User: The target is a protein of the WXG100 family (about 100 residues, with a Trp-X-Gly motif) from Mycobacteriaceae; the chain may be one domain of it. Its sequence is: MASSNNLKVGPDDLRATSHTIRGLIDEFNGTMQHYLTTTQNLAGAGGWTGPASVANLASSEDIHRAQTNLTTRWTSLCDQIDAAAAHYEEQERVNAQRHAAVGHA

User: The binder is an antibody Fv, a heavy and a light variable domain, and this is its starting sequence: VH: QVQLQESGPGLVKPSQTLSLTCTVSGYSITSSVYWNWIRQHPGKGLEWIGYILSSGYTSYNPSLKSRVTISRDTSKNQFSLKLSSVTAADTAVYYCARFESLHNYWGQGTLVTVSS VL: DVVMTQSPLSLPVTLGQPASISCRSSQSLLLLGSNFDLEWFQQRPGQSPRLLIYGASNRASGVPDRFSGSGSGTDFTLKISRVEAEDVGVYYCYQRFEVPFTFGQGTKLEIK

Predicted structure:
Amino acid sequence: MASSNNLKVGPDDLRATSHTIRGLIDEFNGTMQHYLTTTQNLAGAGGWTGPASVANLASSEDIHRAQTNLTTRWTSLCDQIDAAAAHYEEQERVNAQRHAAVGHA
Amino acid sequence: QVQLQESGPGLVKPSQTLSLTCTVSGYSITSSVYWNWIRQHPGKGLEWIGYILSSGYTSYNPSLKSRVTISRDTSKNQFSLKLSSVTAADTAVYYCARFESLHNYWGQGTLVTVSS
Amino acid sequence: DVVMTQSPLSLPVTLGQPASISCRSSQSLLLLGSNFDLEWFQQRPGQSPRLLIYGASNRASGVPDRFSGSGSGTDFTLKISRVEAEDVGVYYCYQRFEVPFTFGQGTKLEIK
């Protein structure tokens, strides 16, 4: 059974993957922003006073830093996927030109 | 054709808030790409200010973070910059830009002068 | 912060001759595989910057093939094989590998 080698990943599949990942980045950042806002509101309202509230605020800054780092890496990955899709389309266009030129001659 | 255009006052007094809007045409700002503000001081290089994503998530240059807010209005296809407590050091050409490897677009830039 | 260091800062070139601009980052810009999060921008006098090279070595759409980028890790180069009058301007390398995103100081290319 050799049907697995019939799996094709085309430029549109790559772009759909990139789009999905970008949506996941947005979902993650929205969820974590809610957490960060809630935590800072509790600290600001005096609900978390003392050493525990200071430790939680430091953790919130670390979470925001991790959010930024993850967003940066996953956005760069999406850009690589989109560039690969564009490259495959250009190769297919060049190949079509070669076949048309041969057929014309 | 994607186009970005900055708008806002060209003169701002010290200690006030600099406020600019970038209007985007030919593309929706609801995509998760970096919608950026960048500035260029007179006779100097470029400085990244920050970005906003479609979700509203922002990240700012630490050198400016206490004074910067970037926001968006998806109904107008716009994103905006506010920079509070400005001084003469904030005099620069301000650009909005969309950064993505295949699709990199800049506005034409707007000079903002901070002067009494 | 990732510091981007360009050299030279001023580059007088005779028309038709090659030009080379170096950019060094304070840390590796390597992404997955052999891809690098390094871009080159051109800013002509009185204009906004425009993208020339992305991923260290890929020409952006509409960029003449006399422009090329190379390098890896922390050391990157922009080359112009034959300088034309329209190439006058300032060239910036740029990283978006890590926030804050940072530019090099710029290299001013002039015709001598």
């Amino acid at each position: 059974m050799a049907s697995s080698n019939n799996l094709k990943v085309g430029p549109d599949d790559l772009r759909a993957t990139s789009h999905t990942i970008r949506g996941l980045i947005d979902e993650f950042n929205g969820t974590m922003q809610h957490y960060l806002t809630t935590t800072q509101n509790l600290a600001g309202a005096g609900g978390w006073t003392g050493p525990a509230s200071v430790a939680n605020l430091a953790s919130s800054e670390d979470i925001h830093r991790a959010q930024t780092n993850l967003t940066t890496r996953w956005t760069s990955l999406c850009d690589q996927i989109d560039a690969a899709a564009a490259h495959y389309e250009e190769q297919e266009r060049v190949n079509a030109q070669r076949h048309a030129a041969v057929g014309h001659a | 054709q994607v186009q970005l255009q900055e708008s806002g006052p060209g003169l701002v007094k010290p200690s006030q808030t600099l406020s600019l809007t970038c209007t985007v045409s030919g593309y929706s700002i609801t995509s998760s790409v970096y919608w950026n503000w960048i500035r260029q001081h007179p006779g100097k290089g470029l400085e990244w200010i920050g970005y906003i994503l479609s979700s509203g998530y922002t990240s700012y240059n630490p050198s400016l973070k206490s004074r910067v807010t970037i926001s968006r209005d998806t109904s107008k296809n716009q994103f905006s910059l506010k920079l509070s407590s400005v001084t003469a050091a904030d005099t620069a050409v301000y650009y909005c830009a969309r950064f993505e490897s295949l699709h990199n677009y800049w506005g034409q830039g707007t000079l903002v002068t901070v002067s009494s | 912060d990732v510091v981007m260091t360009q050299s030279p800062l001023s580059l007088p070139v005779t028309l038709g001759q090659p030009a080379s601009i170096s950019c060094r980052s304070s840390q590796s810009l390597l992404l997955l595989g052999s891809n690098f999060d390094l871009e080159w921008f051109q800013q002509r006098p009185g204009q906004s910057p425009r993208l020339l090279i992305y991923g260290a070595s890929n020409r952006a759409s509409g960029v003449p093939d006399r422009f090329s980028g190379s390098g890896s890790g922390t050391d990157f180069t922009l080359k112009i094989s034959r300088v034309e009058a329209e190439d006058v301007g300032v060239y910036y390398c740029y990283q978006r590998f890590e926030v804050p995103f940072t530019f090099g100081q710029g290299t001013k290319l002039e015709i001598k």

User: What does the site look like, and how does this antibody sit on it?

Reply: The site lies on helices. One stretch offers Arg22, Ile25, Asp26 and Asn29; the other runs from His64 to Ala86, with threonines at 68, 71, 72 and 75 and charges at Arg73, Asp79 and Asp82. So it mixes small, partly greasy side chains with scattered charges of both signs. I write H: and L: before the antibody's heavy- and light-chain residues, numbered sequentially along each chain; residues without a prefix are the target's. At the start, H:Ser32 and H:Glu100 hold Arg22, H:Tyr57 spans Asn29 to Thr68, and L:Arg96 forms a salt bridge with Asp79. Nothing here is measured: the structures and every effect on binding are a model's predictions. Each round is compared with the parent, the best design so far.

User: The first round pairs two mutations, H:Y34H in CDR-H1 and H:E100R in CDR-H3. H:Tyr34 lies against Thr75. H:Glu100 forms a salt bridge with Arg22 but sits near the like charges of Asp79 and Asp82. What happens?

Reply: The modelled interaction gets weaker, so the parent stays. H:His34 still touches Thr75, while H:Arg100 reverses the charge pattern: it bridges to Asp79 and Asp82 but now faces Arg22 as a like charge. Hydrogen bonds from H:Ser54 to Asp26 and from H:Tyr57 to His64 also disappear. Losing the Arg22 pairing may cost more than the new bridges return, though the round can't separate the two mutations.

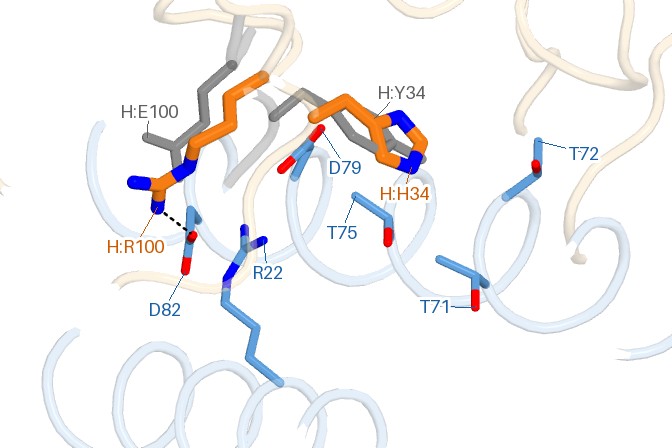
Close-up of H:E100R and H:Y34H, with old side chains in gray, new ones in orange, and target residues such as Arg22, Thr75, Asp79 and Asp82 in blue. In every panel, a dashed line is a polar contact in that particular model; a bond that most other predictions lack is treated as absent in the text.

User: Next, from the same parent, comes H:Y57D in CDR-H2. The tyrosine lies against Asn29, His64 and Gln67 and hydrogen-bonds to His64 and Thr68. Does a short acid cope there?

Reply: By the score it is level with the parent, which is kept. H:Asp57 hydrogen-bonds to His64 and touches Gln33, but the antibody's placement shifts. H:Ser32 and H:Ser55 lose packing, while H:Tyr34 and H:Tyr51 gain contact with the threonines. Those gains may offset the losses, so this says less about aspartate itself than about a rearranged interface.

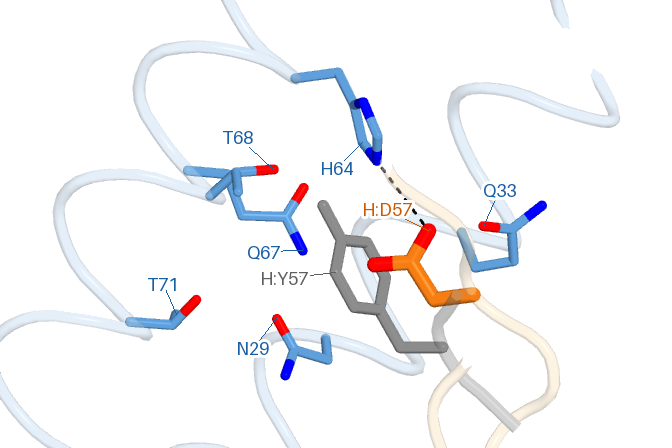
Close-up of H:Y57D near the target's Asn29, Gln33, His64, Gln67, Thr68 and Thr71.

User: H:S55N, also in CDR-H2, is the next mutation. H:Ser55 sits against Asp26. Would a longer amide do more?

Reply: It is expected to be a weaker binder than the parent. H:Asn55 does hydrogen-bond to the backbone of Asp26, but H:Ser32 no longer rests on Arg22 and H:Tyr57 loses its bond to His64. The bulkier side chain perhaps fits less easily here, and its one new bond doesn't make up for that.

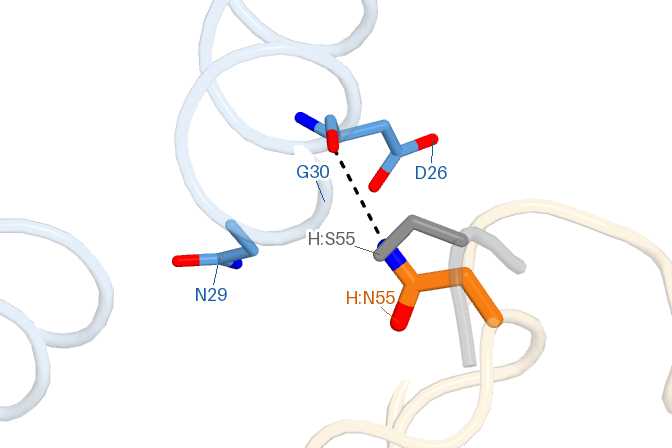
Close-up of H:S55N beside the target's Asp26, Asn29 and Gly30.

User: Now the light chain: L:F97L in CDR-L3, on the unchanged parent. L:Phe97 lies over Arg73 and hydrogen-bonds to it through its own backbone.

Reply: This one is predicted to destabilize the complex. L:Leu97 still covers Arg73, but the backbone hydrogen bond is gone, as are contacts from H:Ser32 and H:Ser55 to Asp26. A likely factor is the loss of the aromatic ring, which suits a positively charged neighbour better than a smaller aliphatic chain.

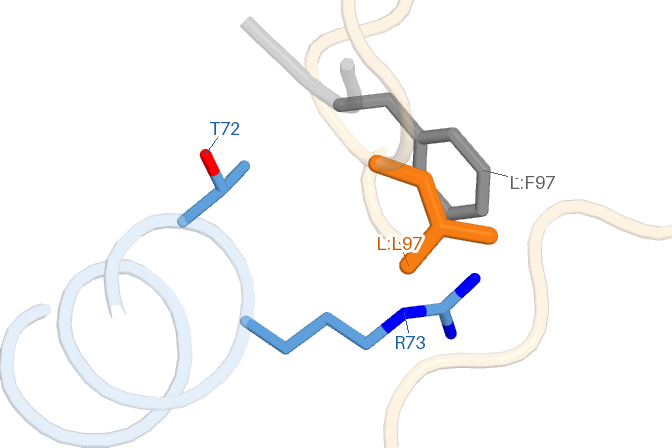
Close-up of L:F97L with the target's Thr72 and Arg73.

User: Back to H:Glu100, the residue paired with Arg22 and crowded by Asp79 and Asp82. This round makes H:E100H alone. Does removing the negative charge help?

Reply: No, the variant is inferior by the score. H:His100 settles against Asp79 and Asp82 and hydrogen-bonds to Asp82, yet the salt bridge with Arg22 is lost. H:Ser54 and H:Ser55 also let go of Asp26. Together with the arginine round, this suggests that the bond to Arg22 is worth more than relief from the nearby acids.

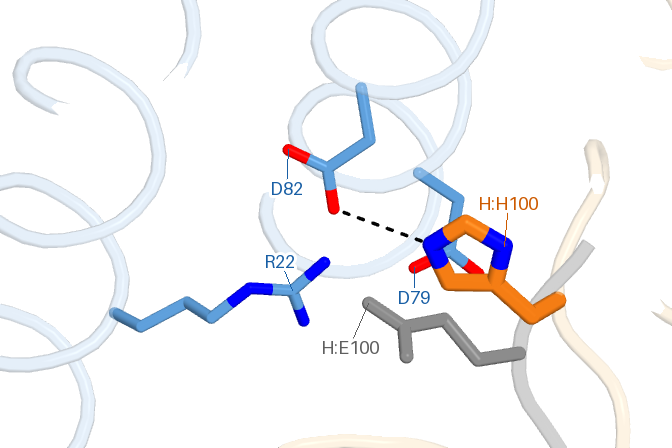
Close-up of H:E100H among the target's Arg22, Asp79 and Asp82.

User: H:S54R is next, in CDR-H2. The serine hydrogen-bonds to Asp26, and arginine could offer a full opposite charge. Does it pay?

Reply: It forms exactly that salt bridge, and still the modelled interaction gets weaker than the parent's. H:Ser32 loses its own hydrogen bond to Asp26, and H:Tyr57 loses one to the backbone of His64. One reading is that the large side chain takes over an acid that small neighbours were already sharing.

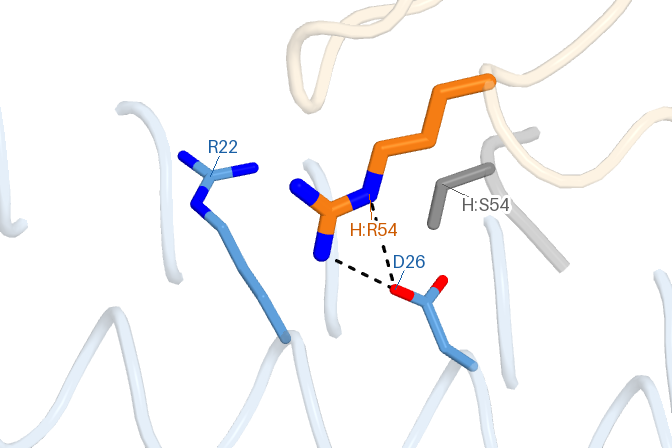
Close-up of H:S54R next to the target's Arg22 and Asp26.

User: This round trims instead: H:S32G in CDR-H1. H:Ser32 packs against Arg22, hydrogen-bonds to it through both backbone and side chain, and also bonds to Asp26.

Reply: In this parent, the glycine version is expected to be a weaker binder. H:Gly32 keeps only marginal contact with Arg22 and Asp26. With no side chain, it can't replace the serine's hydroxyl bonds, which probably explains the drop.

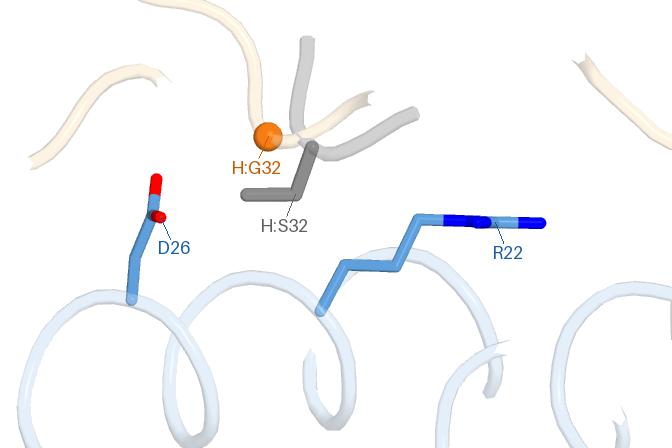
Close-up of H:S32G facing the target's Arg22 and Asp26.

User: Two CDR-L1 mutations come together now, L:L32Y and L:D37Q. L:Leu32 only grazes Gln80, while L:Asp37 hydrogen-bonds to Ser76.

Reply: The pair is predicted to destabilize the complex by a large margin, and the parent stands. The model can't place the new side chains reliably, so there are no contacts to interpret. Glutamine does remove a negative charge, but the round doesn't show which mutation does the harm.

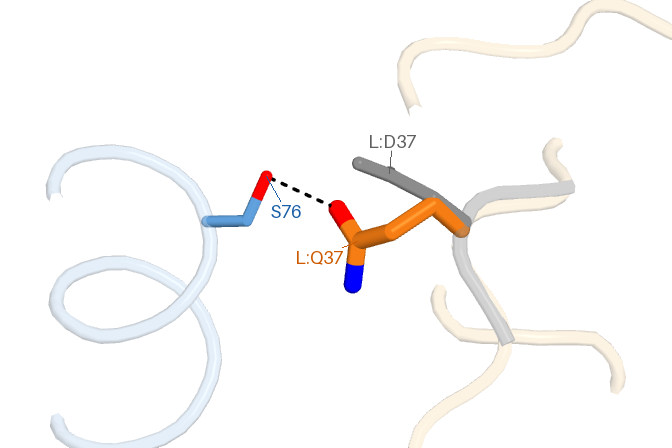
Close-up of L:D37Q at the target's Ser76.

User: Another pair: H:Y57L with L:D37M. In the parent, H:Tyr57 still has its broad contacts with Asn29, His64, Gln67 and Thr68, and L:Asp37 its bond to Ser76.

Reply: Together they are inferior by the score. H:Leu57 meets Gln67 and Thr71, and L:Met37 rests on Ser76, but H:Glu100 loses its salt bridge with Arg22 and the serines of CDR-H2 lose Asp26. Both new side chains give up hydrogen bonds for greasy contact. Which one matters more stays open.

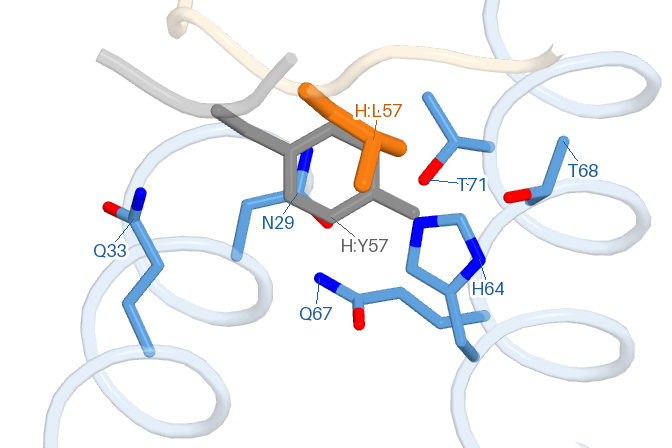
Close-up of H:Y57L around the target's Asn29, Gln33, His64, Gln67, Thr68 and Thr71.

User: H:Y34S, taken alone, cuts back the tyrosine that lies against Thr75. How much does that contact matter?

Reply: Enough that the modelled interaction gets weaker without it. H:Ser34 has no lasting contact with the target, and H:Leu102 also loses its hold on Asp82. Serine is probably too small and polar to fill the space beside the threonines.

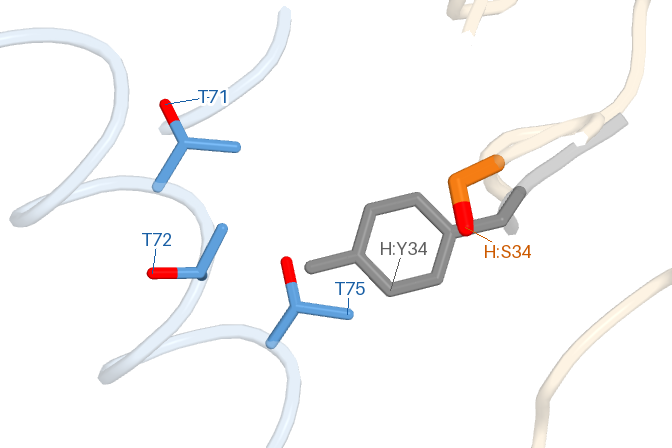
Close-up of H:Y34S near the target's Thr71, Thr72 and Thr75.

User: In CDR-H3, the next mutation is H:L102H. The leucine sits against Asp82 and Ala83.

Reply: It is expected to be a weaker binder than the parent. H:His102 touches the same two residues, but H:Glu100 loses its salt bridge with Arg22. A polar ring may also suit Ala83 less well than an aliphatic chain does.

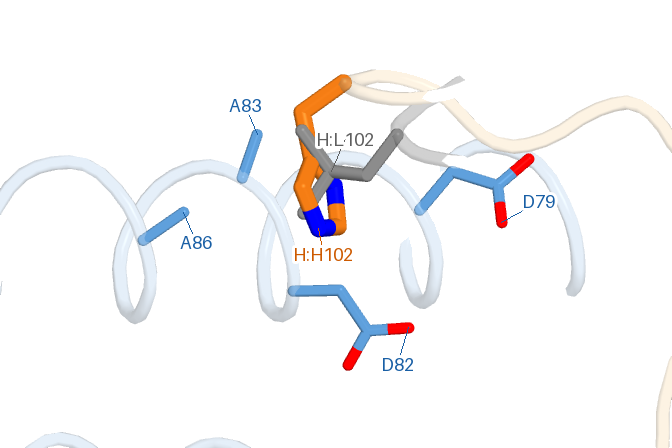
Close-up of H:L102H by the target's Asp79, Asp82, Ala83 and Ala86.

User: Two leucines arrive together in this round, H:Y34L and H:Y57L. The parent still has H:Tyr34 on Thr75 and H:Tyr57 with its hydrogen bonds to His64 and Thr68.

Reply: This pair is predicted to stabilize the complex, so it becomes the parent. H:Leu57 lies against Gln67, Thr68 and Thr71, while H:Leu34 makes only light contact with Thr71 and Thr75. H:Tyr51 gains hydrogen bonds to Thr68 and Thr72, although contacts to Asp26 are lost. Leucine may suit the threonines' methyl groups. But H:Y57L did poorly beside L:D37M, so the credit belongs to the combination.

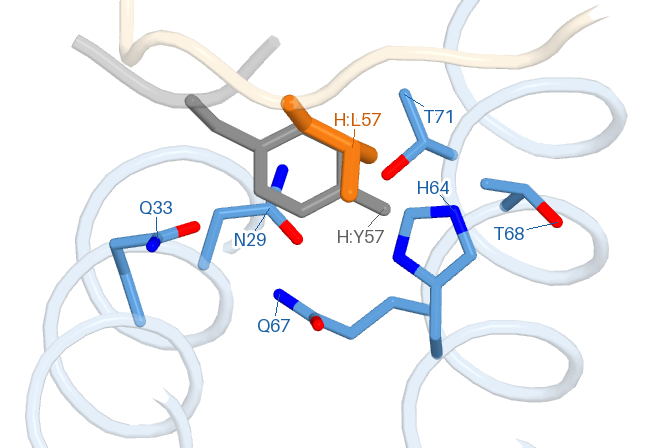
Close-up of H:Y57L with the target's Asn29, Gln33, His64, Gln67, Thr68 and Thr71.

User: With both leucines in the parent, L:N58L in CDR-L2 is tried. L:Asn58 has no steady contact with the target.

Reply: Nothing much changes: the two designs are about equal by the score, and the parent is kept. L:Leu58 finds no steady contact either, which fits a position outside the working interface.

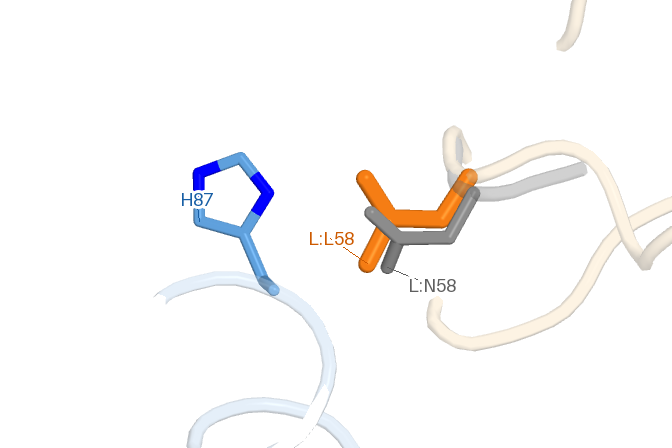
Close-up of L:N58L and the target's His87.

User: This round puts the tyrosine back with H:L34Y and adds H:H103F in CDR-H3. H:Leu34 has its light contact with Thr71 and Thr75; H:His103 has none that lasts.

Reply: The modelled interaction gets far weaker. That is striking, because H:Tyr34 gains contacts, hydrogen-bonding to Thr72 and resting on Thr75. H:Phe103 still touches nothing steadily. H:Tyr51 loses its bonds to Thr68 and Thr72, and H:Ser32 its backbone bond to Arg22. These losses hardly account for so large a drop, and the two mutations can't be told apart.

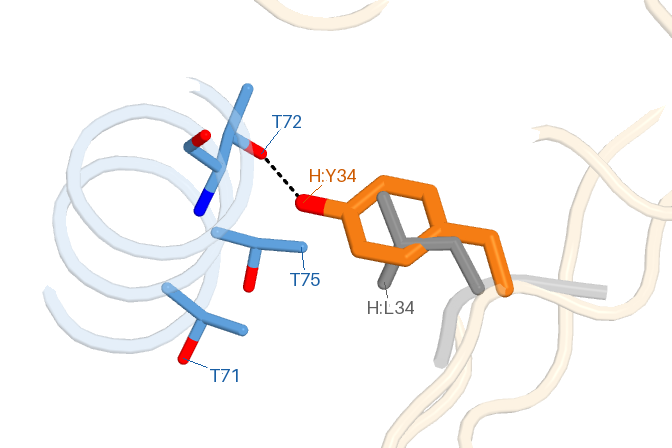
Close-up of H:L34Y by the target's Thr71, Thr72 and Thr75.

User: Now L:F36T in CDR-L1, on the parent with the two leucines. L:Phe36 only skims Gln80.

Reply: It comes out about even, so the parent stays. L:Thr36 skims Gln80 in the same way. L:Leu31 loses Ser76 and Gln80, while H:Leu34 gains Thr75. A side chain with so little contact probably has little to lose.

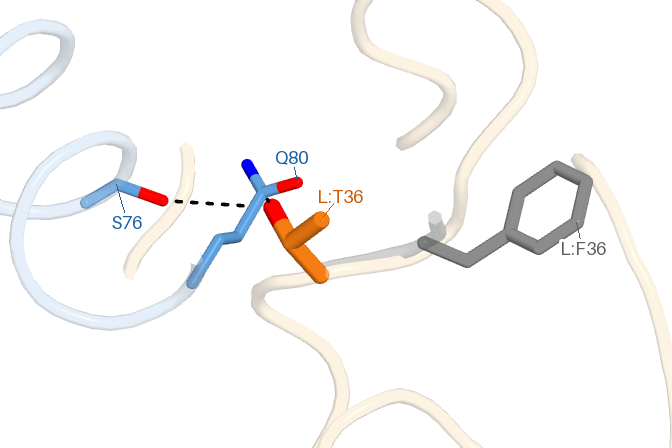
Close-up of L:F36T at the target's Ser76 and Gln80.

User: H:S32G returns, this time with L:L31F. H:Ser32 is bonded to Arg22 and Asp26, and L:Leu31 touches Arg73, Ser76, Leu77 and Gln80.

Reply: Here the double mutant is superior by the score and becomes the parent. H:Gly32 now hydrogen-bonds to both Arg22 and Asp26 through its backbone, and H:Ser54 and H:Ser55 regain Asp26. L:Phe31 concentrates on Arg73, where an aromatic ring plausibly suits the positive charge. Glycine did worse alone in the original parent, so its value seems to depend on its surroundings, and neither mutation can claim the gain.

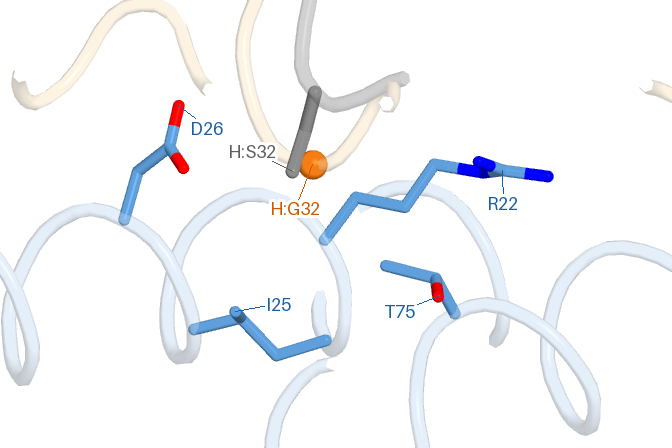
Close-up of H:S32G by the target's Arg22, Ile25, Asp26 and Thr75.

User: On that parent, H:L53F is made alone in CDR-H2. H:Leu53 rests on Thr71. Is there room for a larger ring?

Reply: There seems to be, since the mutant is expected to be a stronger binder and replaces the parent. H:Phe53 reaches Ile25, Asp26, Thr71 and Thr75, touching both helical stretches. H:Ser55 gains a hydrogen bond to Asn29, though H:Gly32 loses its bond to Asp26. The larger nonpolar surface is the likely reason, and as a single mutation it earns the credit.

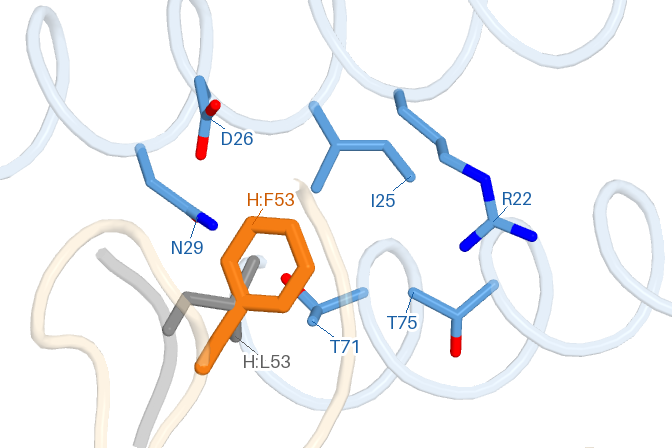
Close-up of H:L53F among the target's Arg22, Ile25, Asp26, Asn29, Thr71 and Thr75.

User: Where does that leave the antibody?

Reply: That last parent is the best design overall, predicted to bind far better than the start. It carries H:S32G, H:Y34L, H:L53F, H:Y57L and L:L31F, and its sequence is: VH: QVQLQESGPGLVKPSQTLSLTCTVSGYSITSGVLWNWIRQHPGKGLEWIGYIFSSGLTSYNPSLKSRVTISRDTSKNQFSLKLSSVTAADTAVYYCARFESLHNYWGQGTLVTVSS VL: DVVMTQSPLSLPVTLGQPASISCRSSQSLLFLGSNFDLEWFQQRPGQSPRLLIYGASNRASGVPDRFSGSGSGTDFTLKISRVEAEDVGVYYCYQRFEVPFTFGQGTKLEIK

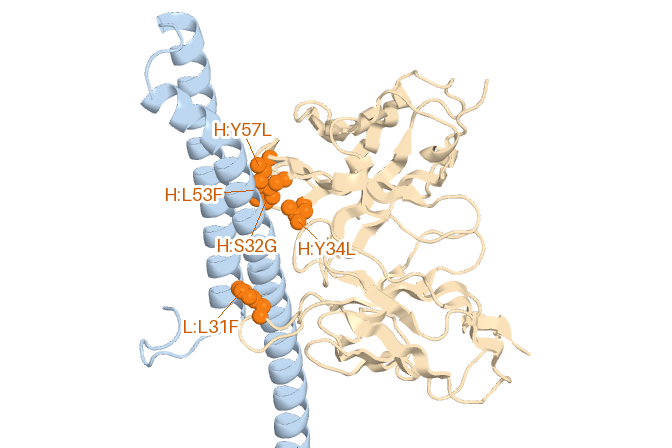
The whole final complex, target in pale blue and binder in pale orange, with the side chains that differ from the start shown as orange spheres.

User: So what does this target want from a binder?

Reply: The predictions favor a nonpolar heavy-chain patch over the threonines, framed by well-placed charges. H:53 is the clearest case: a large aromatic spans Ile25, Asp26, Thr71 and Thr75. Leucines at H:34 and H:57 work as a pair, while serine at H:34 is too little. At H:100 the predictions favor glutamate, for its salt bridge with Arg22; both histidine and arginine there come with losses, the arginine in a double mutant. H:102 prefers leucine to histidine against Ala83.

Around Asp26, small residues do best. Serines at H:54 and H:55 outscore arginine and asparagine, even though each replacement makes a polar contact of its own. Glycine at H:32 is favored only in the later setting, alongside L:Phe31.

On the light chain, phenylalanine at L:97 is preferred over Arg73, and L:Phe31 joins it there in the final model. L:Asp37 bonds to Ser76 and, in the end, to Arg73 as well; both rounds that replace it do worse, though never as a single mutation. L:Arg96 keeps its salt bridge with Asp79 but is never varied. L:58 and L:36 tolerate the changes tried.

What to avoid, then, is breaking the Arg22 pairing, crowding Asp26 with longer side chains, or judging a mutation by one new bond without checking what its neighbours lose.